Q: A methionine sits in a loop of the target, beside a patch of helices. What protein is this, and what is meant to bind there?

A: It is ribosomal RNA large subunit methyltransferase H from a Synergistaceae bacterium, possibly just one domain, and its partner is a 67-residue, three-helix minibinder. Every structure and outcome here is a model's prediction, plausible but unverified by experiment.

Q: These are the sequences.

Target: MKLLFLSVGRMKSEPLTAVFSEYIRRISRYCPVSCETVRESKAKVPEITREEEGERLLRLITERDTLVLLDERGKMMSSLSYARWLSNRIELSAGRLCLLVGGAYGVSSRVRERADETVALSLMTLPHELCLVILAEQVYRAFSILRGSSYHHE

Starting binder: GLSREEFLERLRRFLAEELREQLRKFFSNKNFKGKDEEVAQQFQQLDSVFSAILDLFLDDDFFDRFF

The starting binder is the current lead, and all mutations are in the binder. In round 1, what happens to affinity with K25G+F62L?

A: Predicted affinity holds steady, so the lead stays. K25, in helix 1, lay against target M124, that loop methionine, and hydrogen-bonded to the backbone of target T125; glycine only grazes the methionine. In helix 3, L62 keeps target E22 but lets go of target A18. These contacts seem dispensable here.

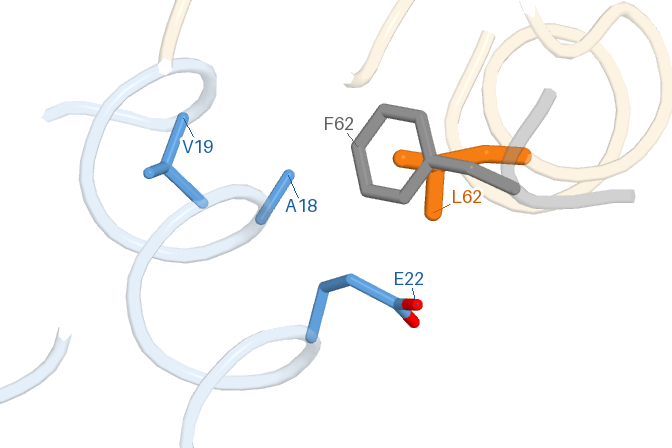
F62L near target A18, V19 and E22, with the old side chain gray, the new one orange and the target's residues blue. Each close-up shows one of several predicted models, with close polar atoms joined by dashes; the description keeps to bonds found in a majority of the models.

Q: I'm worried E6Q+E18Y+Q42D might wreck binding in round 2. Should I be?

A: No, it should enhance binding, and it becomes the current lead. Y18 keeps the glutamate's contacts with target P127 and L130, adds target L126 and hydrogen-bonds to the target's T125 backbone. In helix 2, Q42 merely touched target S122, whereas D42 hydrogen-bonds to it and to the target's L123 backbone. Position 6 makes no lasting contact either way. A closer grip on the loop may explain the gain, though no single mutation can be credited.

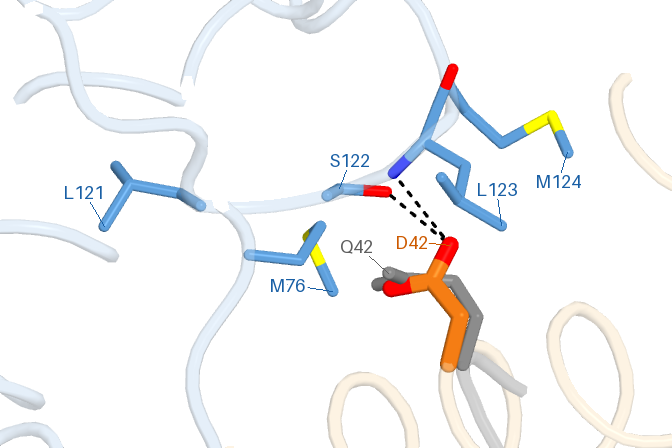
Q42D beside target S122, L123 and M124.

Q: For round 3, evaluate Y18V+D42W+S48D against the current lead.

A: It probably matches the lead, which stays. V18 retains only target L130. W42 trades hydrogen bonds for packing against target M76, S122 and L123, and position 48 still just brushes target R141. Binder Q22 regains a bond to the target's T125 backbone, which may help compensate.

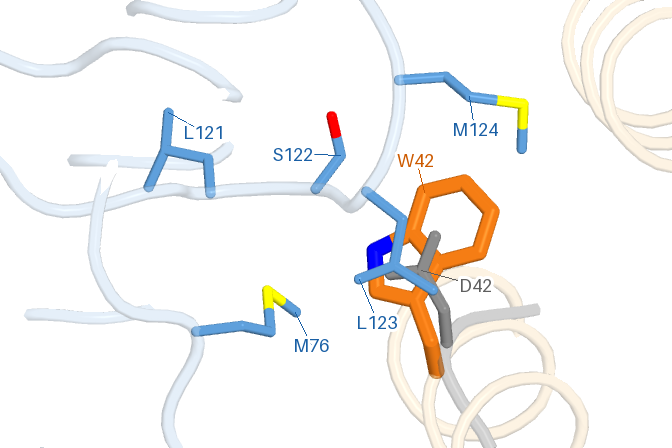
D42W beside target M76, S122 and L123.

Q: Would F32T+F62Y outcompete the current lead in round 4?

A: No, it is predicted to lose badly, with no reliable binding pose. F32, in a binder loop, had no lasting target contact, while F62 rested on target A18 and E22. The added hydroxyl may suit that spot poorly, or the binder's loop may need its phenylalanine.

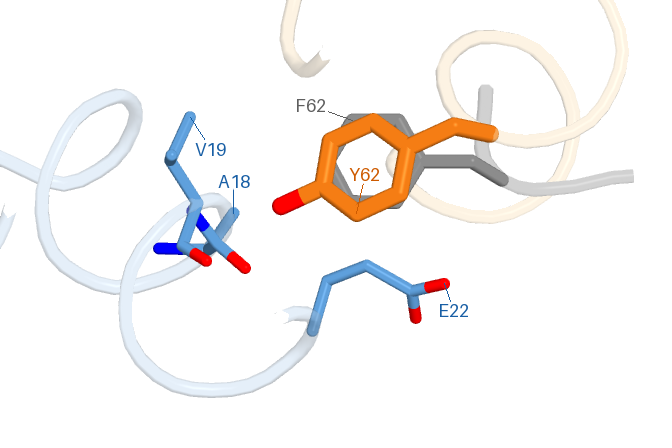
F62Y overlaid on the lead's pose, near target A18, V19 and E22.

Q: What does V49A+F50Y do to affinity in round 5?

A: Predicted affinity falls sharply, and the model cannot place the binder with confidence. These helix 2 residues covered target L130, I134 and E137. Alanine offers less nonpolar surface, and tyrosine brings a hydroxyl to a greasy patch, so either could be costly.

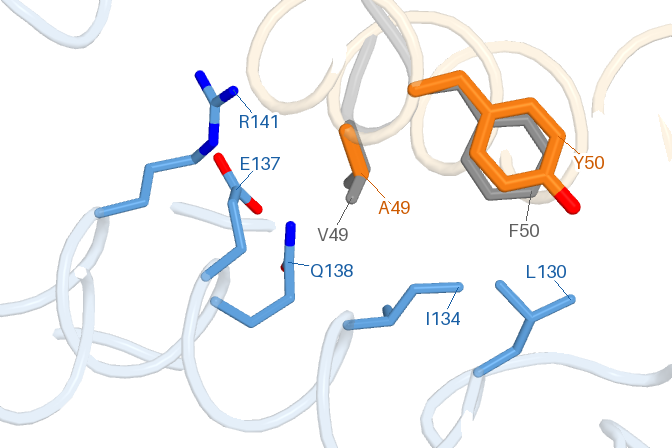
V49A+F50Y near target L130, I134 and E137.

Q: Should I worry about F50I+F62I in round 6?

A: Yes, binding is predicted to worsen greatly. I50 loses the phenylalanine's hold on target L130 and I134, and I62 keeps only target E22. Leucine at 62 lost the same contact harmlessly in round 1, which points toward position 50, although isoleucine's branching could also matter at 62.

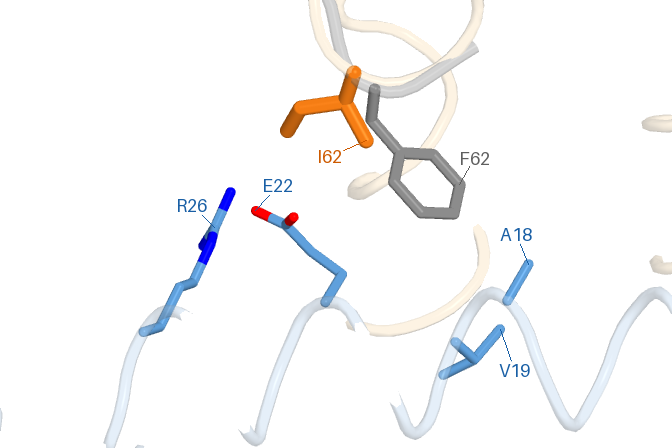
F62I near target A18, V19 and E22.

Q: How does Q22E+F62Y+R65K compare with the current lead in round 7?

A: It probably underperforms by a wide margin. Binder position 22 still touches target M124, now with a charged side chain. Y62 hydrogen-bonds to the target's A18 backbone, but K65, in helix 3, loses the arginine's salt bridge to target E22. Binder Y18 also loses its backbone bond. The blame cannot be divided.

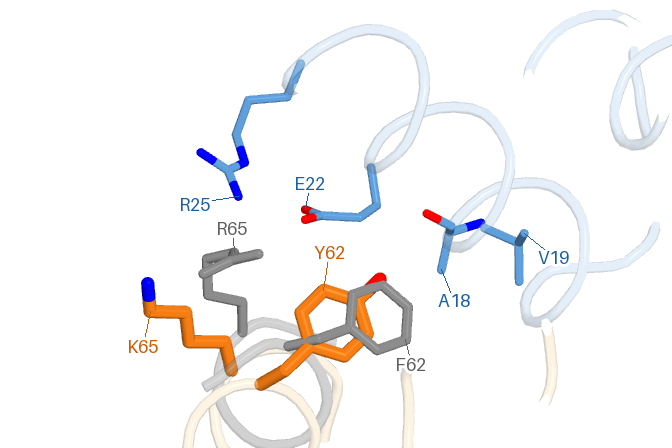
F62Y+R65K near target A18, E22 and R25.

Q: In round 8, would F62Y+R65F+F66M beat the current lead?

A: No, plausibly it would lose. Y62 hydrogen-bonds to target E22, but F65 cannot form the salt bridge and makes no lasting contact. M66 touches target A18 and E22, where the phenylalanine touched target E14 and A18. Binder I53 and L56 also slip off target V133 and V19 respectively, suggesting disturbed central packing.

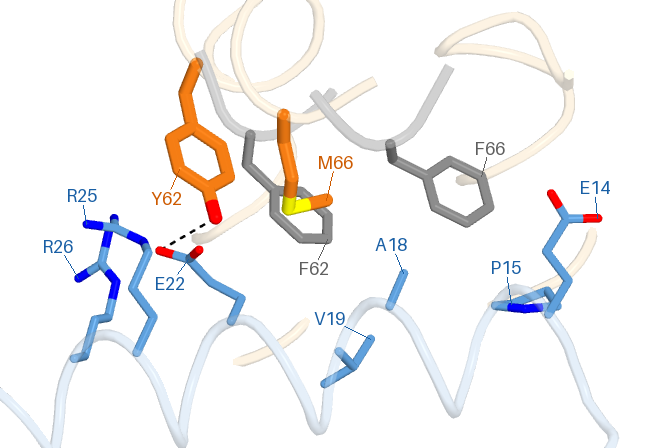
F62Y+F66M near target E14, A18 and E22.

Q: What happens to affinity when round 9 introduces D42M+F43M?

A: It is predicted to fall. M42 spreads over target M76 and S122 through M124, but gives up the aspartate's hydrogen bonds. M43 loses the ring's contact with target M124, and binder Y18's backbone bond goes too. Tryptophan at 42 was tolerated without the aspartate's bonds, so losing them is unlikely to be the whole explanation.

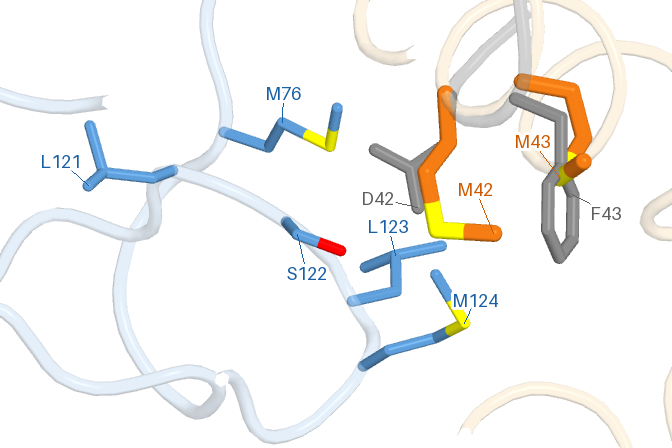
D42M+F43M beside target M76, S122, L123 and M124.

Q: Might F7I+V49I wreck binding in round 10?

A: No, it should enhance binding greatly, and it becomes the current lead. I7, in helix 1, touches target P15 as the phenylalanine did. I49 keeps target I134 and E137 and also reaches target Q138, so its extra carbon may fill the space better. Binder F67 gains target A18, while binder F66 gains target S21 and leaves E14. Neither mutation is tested alone.

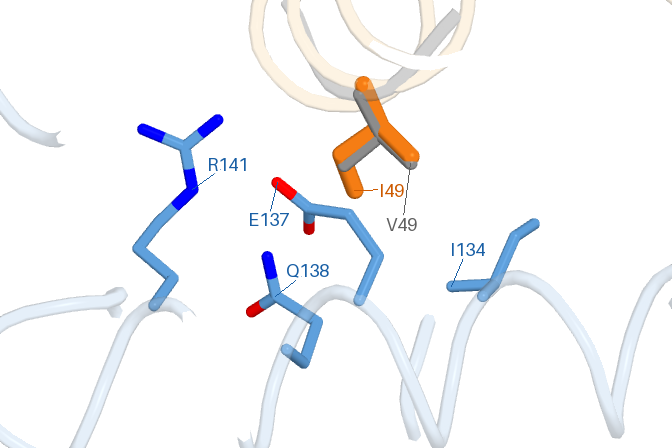
V49I near target I134, E137 and Q138.

Q: Evaluate round 11's D42N+L56F against the current lead.

A: It probably underperforms. N42 keeps the aspartate's hydrogen bonds and adds target M124. In helix 2, F56 keeps target V19, E22 and Y23 and adds target R26, while binder R65 stops packing against target R25. These contacts don't explain the drop.

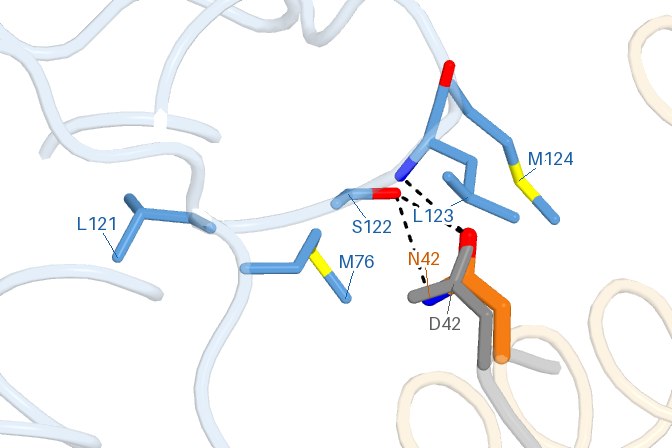
D42N beside target S122, L123 and M124.

Q: Would L11A+F32I+R65H outcompete the current lead in round 12?

A: No, it would plausibly lose heavily. H65 abandons target E22 and R25. L11 only grazed target L16, and F32 only grazed target L123 and M124; neither replacement holds a contact. Those two may matter more for supporting the binder's own fold.

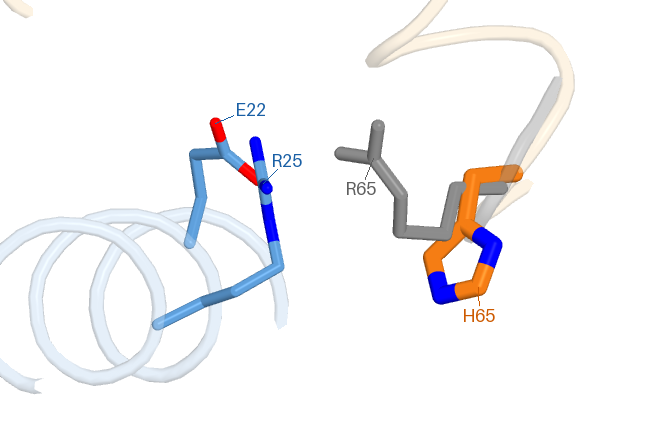
R65H near target E22 and R25.

Q: Where does affinity go with F50Y+D59Y+F66R in round 13?

A: Predicted affinity drops steeply, and the binder sits in a different pose. F50 covered target L130 and I134, F66 covered target A18, S21 and E22, and the loop residue D59 brushed target R26. None of the replacements keeps a lasting contact. Making two packing rings more polar may undo the original fit.

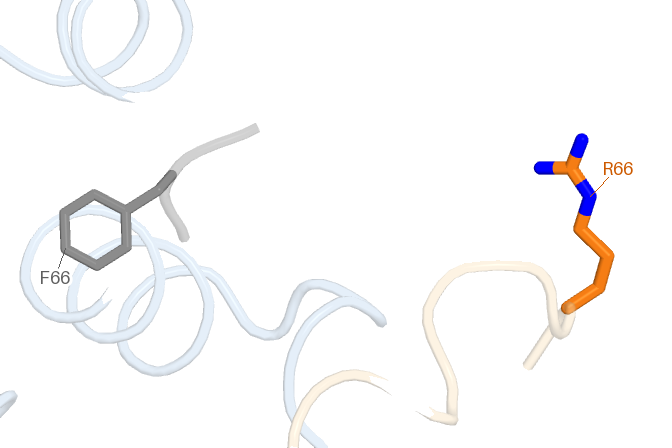
F66R, with the old binder overlaid on the new pose and no target residue near enough to draw.

Q: I'm uneasy about Q45G+D59M+F67H in round 14. Should I be?

A: Yes, binding is predicted to be far worse, with no dependable pose. Q45 hydrogen-bonded to target Q138, and glycine removes that side chain and may loosen helix 2. The terminal F67 lay on target E14 and A18, where histidine offers a more polar ring. D59 had only its faint touch on target R26.

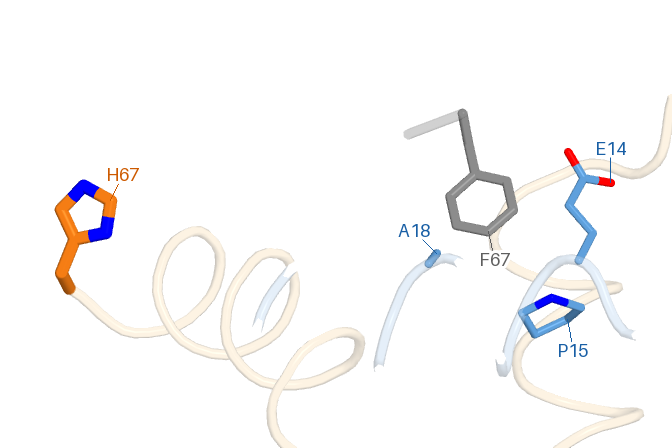
F67H overlaid on the lead's pose, near target E14, P15 and A18.

Q: How does E38Q+R65K measure up in round 15?

A: It probably matches the current lead, which stays. Position 38, in helix 2, skims target L123 either way. K65 loses the salt bridge to target E22 and remains near the like-charged target R25. The bridge therefore looks optional, and its loss is a weak explanation for rounds 7, 8 and 12.

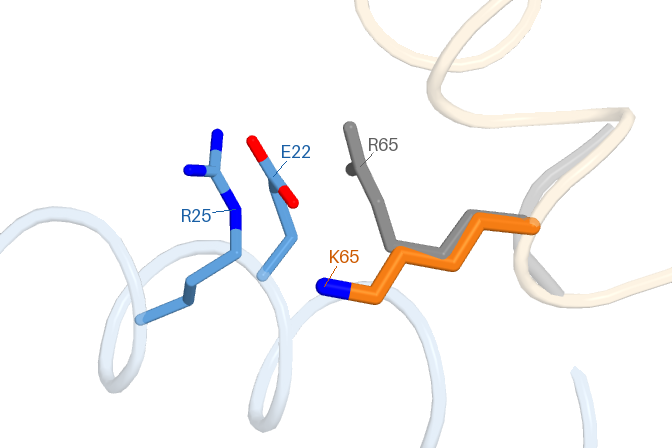
R65K near target E22 and R25.

Q: Would round 16's Y18W+I53E+F67R outcompete the current lead?

A: No, it is expected to lose by a lot, and no convincing pose emerges. I53 sat against target V19 and V133, a costly place to bury a charge. Arginine replaces the ring lying on target E14 and A18, and tryptophan lacks the hydroxyl that may link Y18 to the target's T125 backbone. Chemistry makes I53E the main suspect, but it isn't isolated.

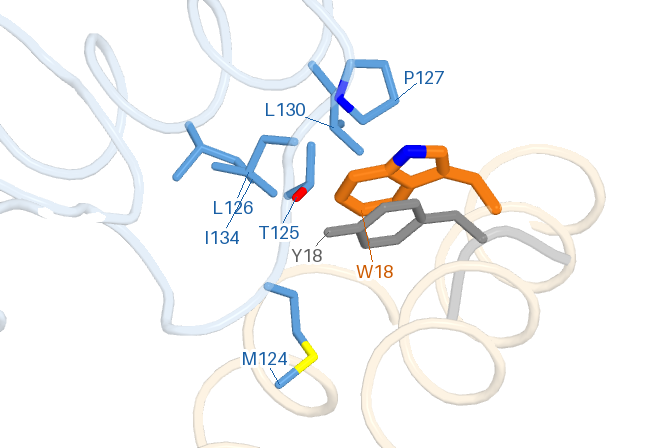
Y18W overlaid on the lead's pose, near target T125, L126, P127 and L130.

Q: What happens to affinity with D42M+F62Y in round 17?

A: Predicted affinity plunges, again without a trustworthy pose. D42 had bonded to target S122 and L123, and F62 had covered target A18, V19 and E22. Both mutations have appeared only in losing variants, so either may be responsible.

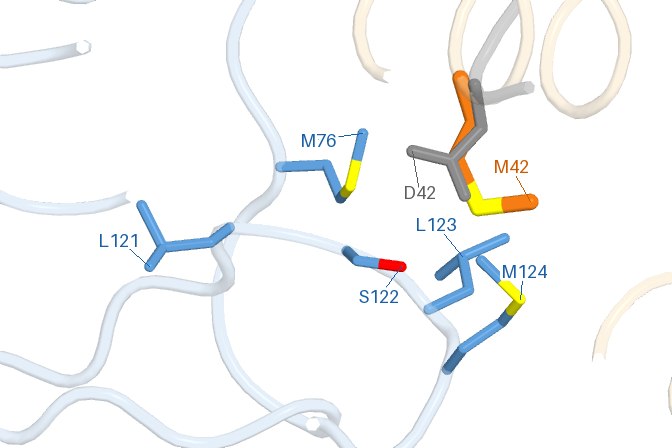
D42M beside target S122, L123 and M124.

Q: Which design comes out best?

A: The round 10 lead, carrying E6Q+F7I+E18Y+Q42D+V49I. It is predicted to bind far better than the start, with a confidently modelled interface.

Its sequence: GLSREQILERLRRFLAEYLREQLRKFFSNKNFKGKDEEVAQDFQQLDSIFSAILDLFLDDDFFDRFF

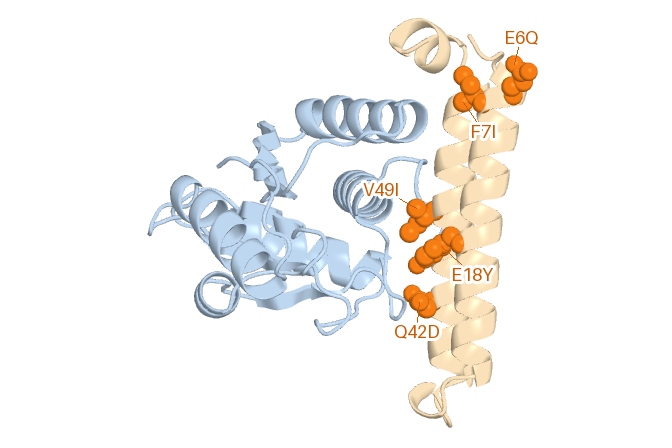
The whole final complex, with the target pale blue, the binder pale orange and side chains that differ from the start as orange spheres.

Q: So what does this target want from a binder?

A: The predictions favor a nonpolar helix 2 face, with binder I49, F50, I53 and L56 covering target V19, Y23, L130, V133 and I134. Binder I7 and F57 meet target P15, and binder F62, F66 and F67 gather around target A18; leucine seems tolerable at 62.

At the target's loop from S122 to P127, they favor side chains that both pack and hydrogen-bond, namely binder Y18 and D42, though one variant with valine and tryptophan there holds level. Binder F43 rests on target M124, and binder Q45 bonds to target Q138. Binder R65's salt bridge appears expendable.

With the caution that mutations always come in groups, the predictions argue against replacing F50, shrinking 49, putting charge at 53, 66 or 67, and using tyrosine at 62 or methionine at 42. They also suggest leaving binder L11 and F32 in place, despite their slight contact with the target.